# A review of nanobody variants against a Bacillaceae hemerythrin-like protein

The target is a hemerythrin-like domain-containing protein from Bacillaceae, and the sequence used here may be a single domain of it. The nanobody's site is almost entirely helical, a surface on which leucine, valine and alanine side chains lie among many acidic residues and a few basic ones.

Target sequence: MSGPSLRKKHAHHSIHDGIYTEARDLTNVLKELVREKKAENSNEVCDALIEHWETRTLAHAQSEEEGFFVEKLKDQPDLHDTIIKLKRDHQILELIVRSIKEKKESNGVTEEILPYFEALLVVFEIHNDEEEHSLFEME

Starting nanobody (VHH) sequence: QLQLVESGGGLVQAGGSLRLSCTASGSTESMGWFRQGPGKEREFVAVIFVKSGRTYYVDSVKGRFTISRDNAKNTLYLQMNSLKSEDTAVYYCAAMTADDSSGAWYWGKGTRVTVSS

All structures and binding effects described here come from computation, with no measurement behind them. Residues are numbered sequentially along each chain, so binder positions differ from standard antibody numbering. Each variant is built on the best design so far and compared with it.

In the starting model, the binder's Phe34, Phe44, Phe49 and Tyr56 cover a hydrophobic patch formed by the target's Leu26, Val29, Leu33, Val45 and Ala48. The three binding loops, CDR1 to CDR3, meet a helical stretch that includes the target's Glu22, Arg24, Asp25 and Asn28.

## CDR1 and CDR2 beside the target's Glu22 and Asp25

The first variant swaps Ser52 to His in CDR2, where the serine forms a hydrogen bond with the target's Glu22. The swap is predicted to destabilize the complex and is dropped. The model cannot place this variant reliably, so one can only infer that a ring fits poorly where a small hydroxyl reaches the carboxylate.

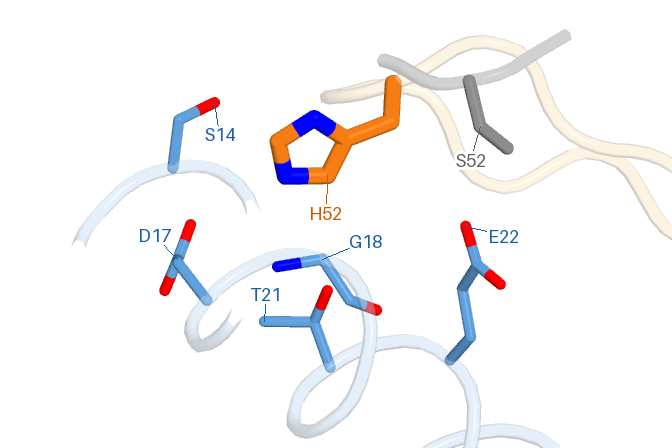
Ser52 to His near the target's Gly18, Thr21 and Glu22, with the old side chain in gray, the new one in orange and target residues in blue. Throughout, dashed lines are the polar contacts of just the one model drawn; a bond that most other predictions lack is treated as absent in the text.

Ser52 to Tyr replaces the same partner of the target's Glu22. It comes out behind the starting design in the prediction, also without a dependable structure. Tyrosine keeps a hydroxyl but holds it much farther from the backbone, and both results suggest that space here is limited. Ser52 stays.

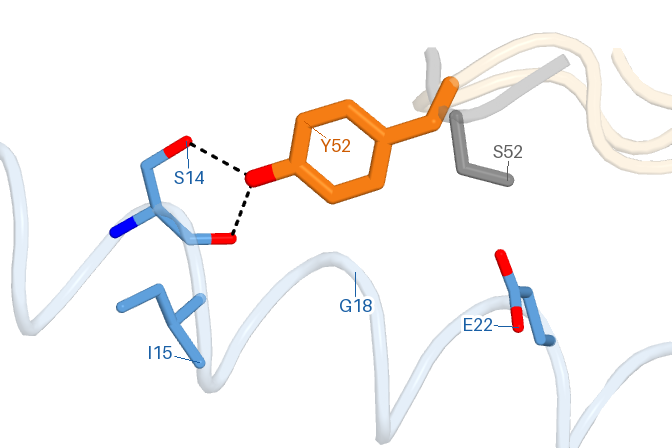
Ser52 to Tyr, with the target's Ser14, Ile15, Gly18 and Glu22.

In CDR1, Glu29 to Ser removes a side chain that rests on the target's Thr21 and forms a salt bridge with its Arg24, while lying near the like charge of its Asp25. The result is a predicted gain, and this becomes the best design so far. Ser29 hydrogen-bonds to that aspartate. Relief from charge repulsion probably outweighs the lost salt bridge.

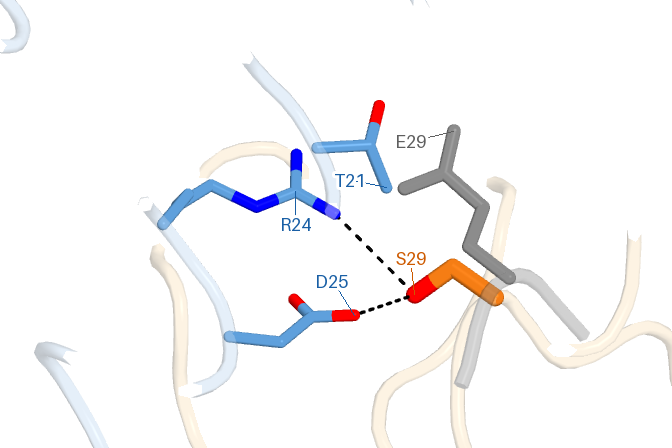
Glu29 to Ser, with the target's Thr21, Arg24 and Asp25.

Arg54 to Tyr changes a CDR2 residue that pairs with the target's Glu22 and lies against its similarly charged Arg56. The swap is computed to be unfavorable, so Arg54 is retained. No trustworthy arrangement of the complex emerges. A rigid ring may be hard to accommodate, but there are no contacts to confirm this.

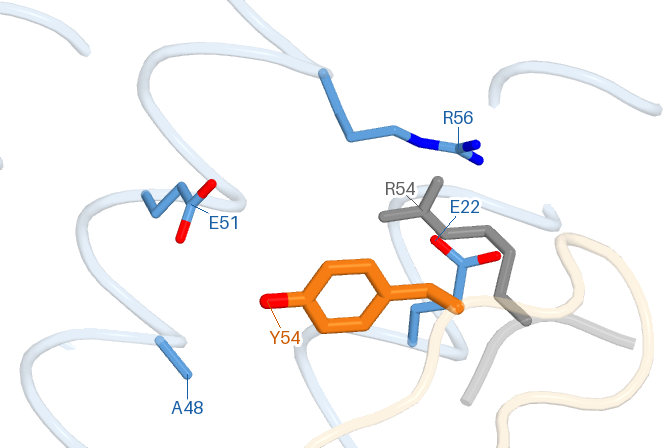
Arg54 to Tyr, with the target's Glu22, Ala48, Glu51 and Arg56.

## The helix face around the target's Asp25 and Asn28

Trp105 to Leu shrinks a CDR3 side chain that lies across the target's Asp25 and Val29. It is predicted to stabilize the complex by a large margin and is carried forward. Leu105 sits against the target's Asn28 instead. The bulky indole may hinder the loop from settling on the helix, although the contacts alone do not explain so large an effect.

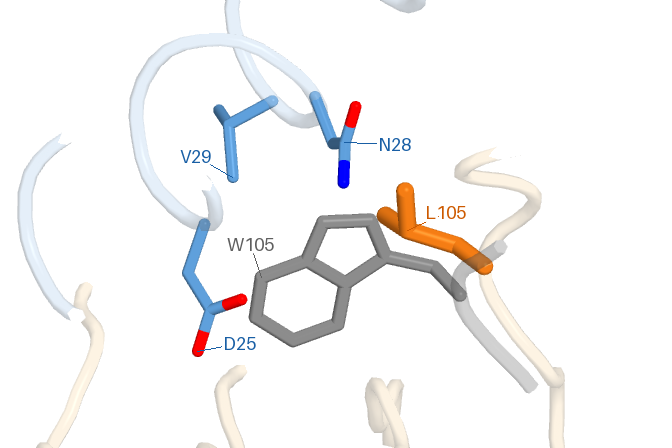
Trp105 to Leu, with the target's Asp25, Asn28 and Val29.

Phe49 to Arg puts a charge in CDR2 where the phenyl ring contacts the target's Glu22 and Leu26. The predicted loss is large, and Phe49 stays. The binder has no reliable placement in this model. Despite the acidic residues nearby, the position probably needs a nonpolar group over the target's leucine, where burying a charge would be costly.

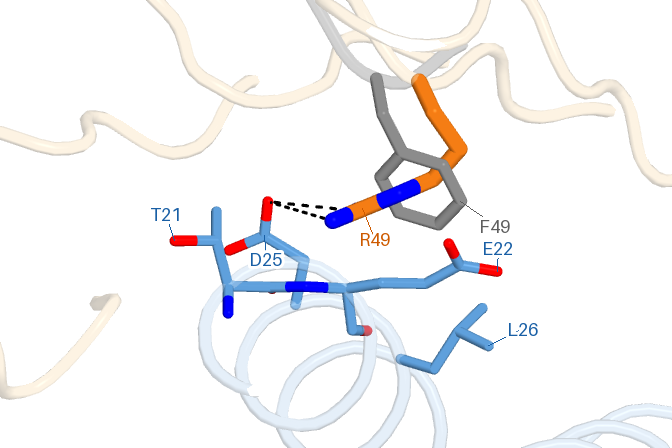
Phe49 to Arg, with the target's Thr21, Glu22, Asp25 and Leu26.

Ser30 to Tyr enlarges a CDR1 residue that both touches and hydrogen-bonds to the target's Asp25. This variant comes out far behind in the prediction and is set aside. Its bound structure is uncertain, but the serine's close approach to the helix likely leaves no room for an aromatic ring.

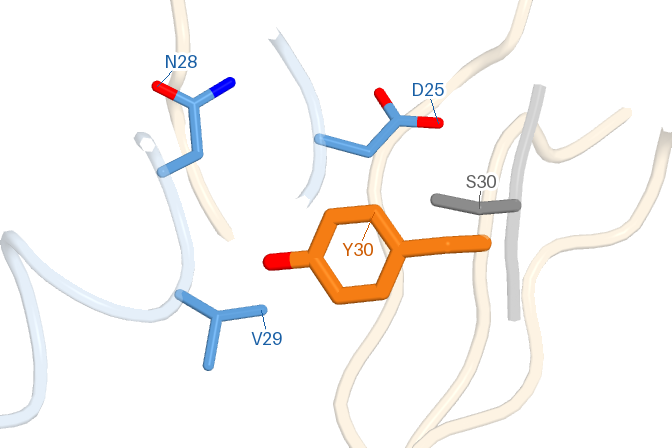
Ser30 to Tyr, with the target's Asp25, Asn28 and Val29.

The next variant combines Phe49 to Met with Leu105 to Phe. Beforehand, Phe49 contacts the target's Glu22 and Leu26, and Leu105 its Asn28. The pair is computed to be favorable, and both swaps enter the best design so far. Each position keeps its partners, while Met49 also reaches the target's Asp25 and Phe105 its Glu32.

The binder shifts as well. Its Phe34 meets the target's Glu32, and its Glu43 forms a salt bridge with the target's Lys38 while approaching the like charge of Glu36. The binder's Phe44 loses the target's Asn41 and Val45, and its Lys51 loses a salt bridge to the target's Asp17. Flexible methionine and a broader ring may together fit the helix better, but neither swap can be credited alone.

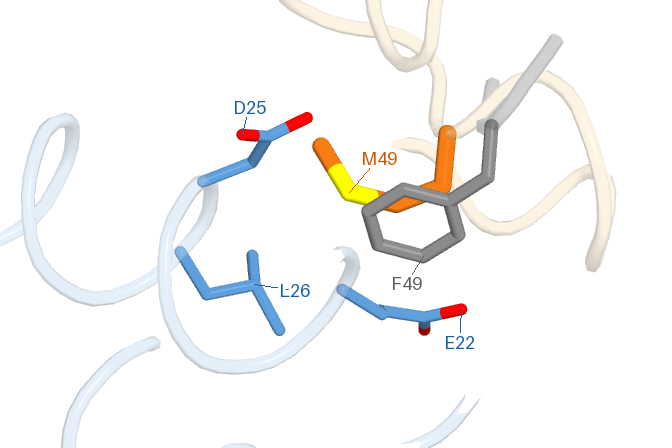
Phe49 to Met, with the target's Glu22, Asp25 and Leu26.

Asp100 to Leu and Gly103 to Trp come together in CDR3, where the old residues make backbone hydrogen bonds with the target's Arg24 and Asn28, respectively. The combination is predicted to destabilize the complex and is not kept. Leu100 loses its bond and leans on the target's Tyr20, while Trp103 keeps its bond and touches the target's Arg24, Glu118 and Leu121. Other contacts appear nearby, so the loss is not obvious from the interface. Glycine's flexibility or aspartate's polarity may matter to the loop's shape.

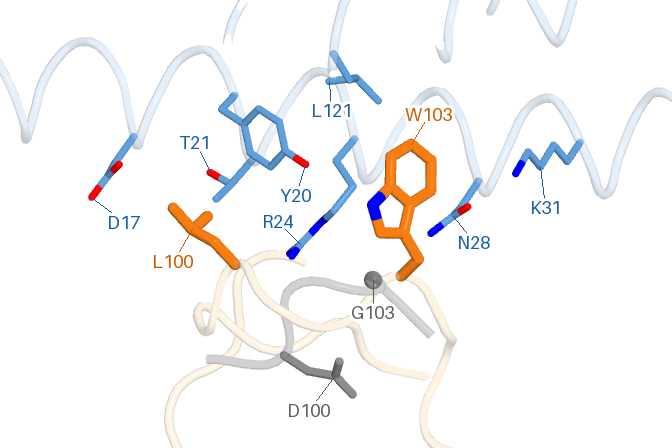
Gly103 to Trp and Asp100 to Leu, with target residues including Tyr20, Arg24, Asn28 and Leu121.

## Loop contacts from the target's Glu22 to Asn28

Arg54 to Ile removes the salt bridge to the target's Glu22 along with the positive charge near its Arg56. The prediction is essentially unchanged, and Arg54 remains. Ile54 only grazes those two residues, and the binder's Met49 and Ser52 also lose contact with that glutamate. Arginine's attraction and repulsion may roughly cancel, which suggests that the earlier loss with tyrosine reflects shape more than charge.

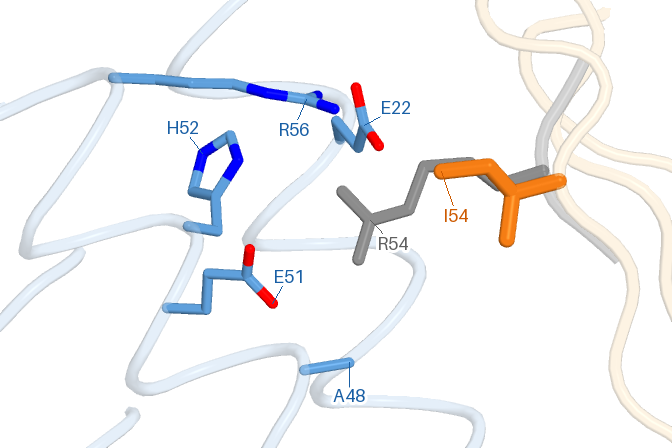
Arg54 to Ile, with target residues including Glu22, Glu51 and Arg56.

Met49 to Leu is paired with Met96 to Gln in CDR3. Met49 lies against the target's Glu22, Asp25 and Leu26, and Met96 against its Asp25 and Asn28. The variant comes out level in the prediction, so both methionines stay. Leu49 keeps the target's Glu22 and Leu26, while Gln96 hydrogen-bonds to its Asn28 and the backbone of its Asp25. Both swaps may be tolerated, or a gain from one may hide a loss from the other.

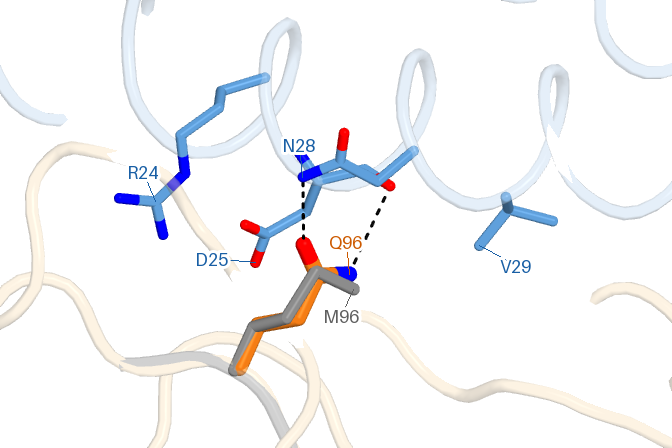
Met96 to Gln, with the target's Arg24, Asp25, Asn28 and Val29.

Met49 to Tyr returns a ring to the position that touches the target's Glu22, Asp25 and Leu26. It is computed to be strongly unfavorable and is dropped. The model offers no dependable structure. Since phenylalanine is accommodated in earlier designs, burial of the added hydroxyl is a plausible cause, though the shifted binder may also leave less room for a ring.

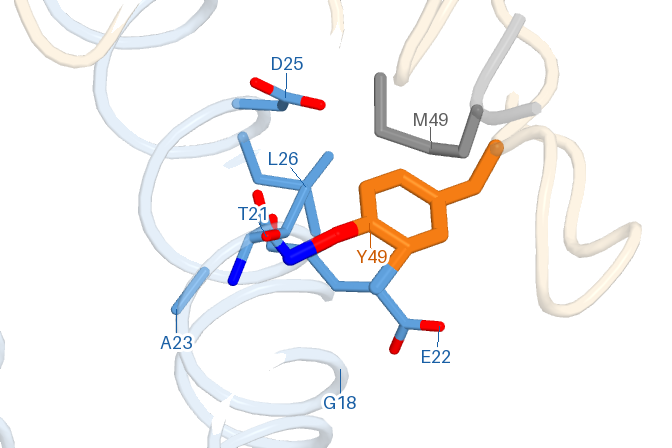
Met49 to Tyr, with target residues including Glu22, Asp25 and Leu26.

Ser29 to Asp and Met96 to Arg introduce opposite charges. Ser29 by now hydrogen-bonds to the target's Arg24 and Asp25, while Met96 rests on its Asp25 and Asn28. A large predicted loss follows, and neither swap is kept. With no reliable model of the complex, the cause stays open: Asp29 may restore repulsion with the target's aspartate, Arg96 may crowd the helix, or both.

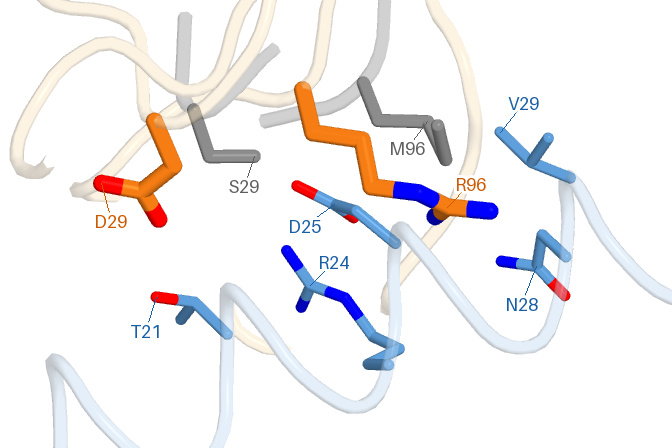
Met96 to Arg and Ser29 to Asp, with target residues including Arg24, Asp25 and Asn28.

Ser29 to Tyr puts a large neutral side chain in place of the serine bonded to the target's Arg24 and Asp25. The computed effect is neutral, and Ser29 is retained. Tyr29 makes no lasting contact, and some CDR3 contacts lapse while the binder's Lys51 regains its salt bridge to the target's Asp17. This suggests that avoiding a negative charge at position 29 matters more than serine's hydrogen bonds.

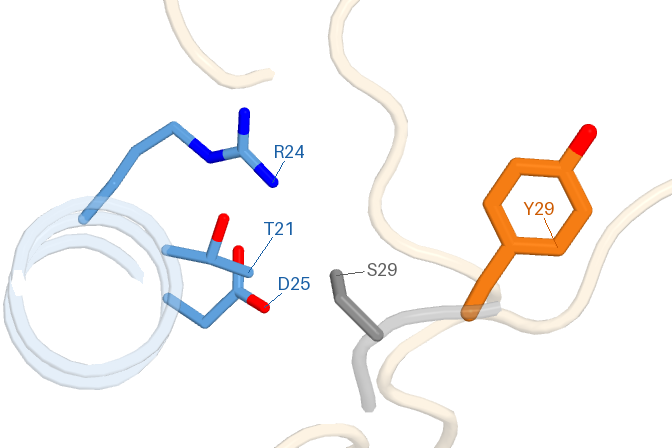
Ser29 to Tyr, with the target's Thr21, Arg24 and Asp25.

## The flanks of CDR2 and CDR3

Lys51 to Gln neutralizes a CDR2 residue that only brushes the target's Ser14 and Gly18 in the best design so far. Predicted stability is about the same, and the swap is not adopted. Gln51 finds no consistent partner, as might be expected at the rim of the interface.

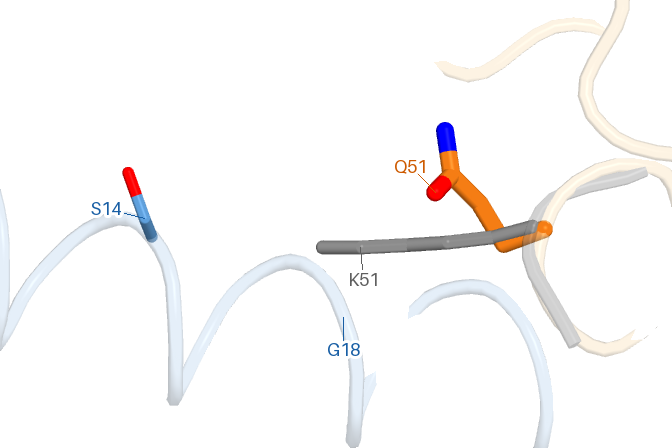
Lys51 to Gln, with the target's Ser14 and Gly18.

Lys51 to Ser shortens the same side chain beside the target's Ser14 and Gly18. It too finishes even in the prediction, leaving Lys51 in place. Ser51 has no persistent contact with the target, so neither length nor charge seems to count for much here.

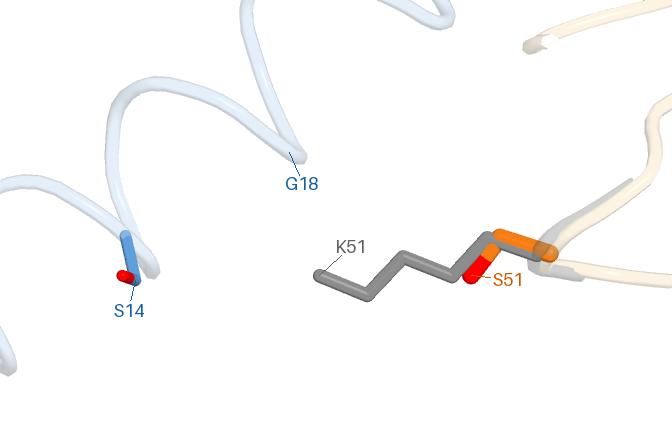
Lys51 to Ser, with the target's Ser14 and Gly18.

Asp99 to Glu lengthens a CDR3 residue that has no regular partner on the target. There is no clear predicted gain or loss, and Asp99 stays. Glu99 is equally unengaged, presumably presenting the same charge to solvent.

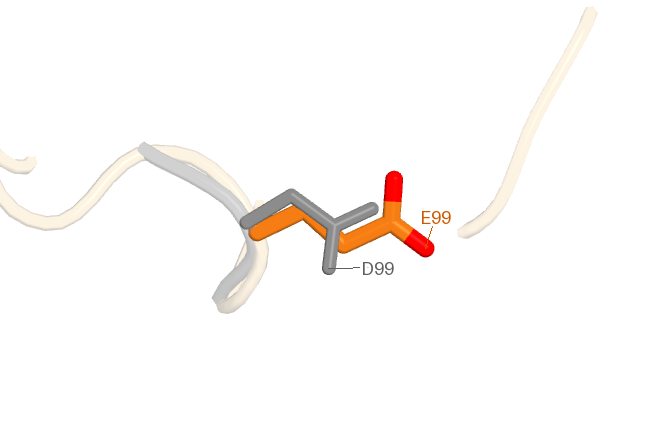
Asp99 to Glu, with no target residue near enough to be drawn.

Arg54 to Gln is combined with Phe105 to Ile. Arg54 pairs with the target's Glu22 near its Arg56, and Phe105 spans its Asn28 and Glu32. The variant comes out behind in the prediction and is dropped. Gln54 makes no sustained contact, and Ile105 keeps only the target's Glu32. A β-branched side chain may cover the helix less well, which would fit the tolerance for losing arginine seen with Ile54, but neither swap is tested alone.

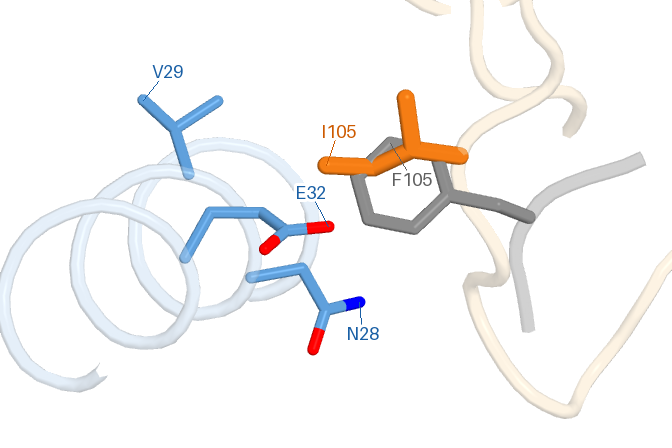
Phe105 to Ile, with the target's Asn28, Val29 and Glu32.

## The interface as a whole

The best design overall differs from the start by Glu29 to Ser, Phe49 to Met and Trp105 to Phe, the last by way of leucine. It comes out far ahead of the starting design in the prediction, and its interface is modelled with confidence.

Final nanobody sequence: QLQLVESGGGLVQAGGSLRLSCTASGSTSSMGWFRQGPGKEREFVAVIMVKSGRTYYVDSVKGRFTISRDNAKNTLYLQMNSLKSEDTAVYYCAAMTADDSSGAFYWGKGTRVTVSS

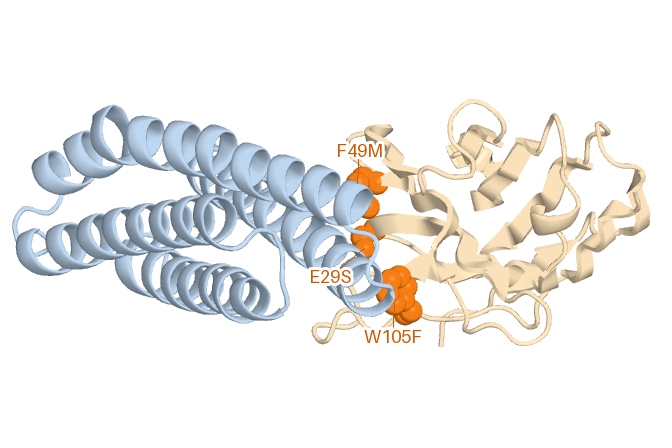
The whole final complex, with the target in pale blue, the binder in pale orange and the side chains that differ from the start as orange spheres.

In this model, the binder's Phe44, Val47, Met49 and Tyr56 cover the target's hydrophobic patch. Salt bridges join the binder's Glu43 to the target's Lys38 and the binder's Lys62 to the target's Glu44. Of these binder positions only 49 is varied, so the importance of the others rests on structure alone.

The predictions favor a nonpolar side chain at binder position 49, with methionine in the best design and leucine tolerated alongside Gln96. At 105 they favor a hydrophobic residue smaller than tryptophan, either leucine or, together with Met49, phenylalanine. Positions 30 and 52 do best with small serines that hydrogen-bond to the target's Asp25 and Glu22, and position 29 with an uncharged residue. Methionine at 96 suits the target's Asp25 and Asn28, while Asp100 and Gly103 are best kept as a pair. Positions 51 and 99 are indifferent to the swaps tried, and 54 accepts arginine or isoleucine.

The predictions argue against arginine or tyrosine at 49, rings at 30, 52 and 54, and an acidic side chain at 29 beside the target's Asp25. On this helical surface they generally favor side chains of modest size that fit closely over added bulk, even where the bulk brings new contacts.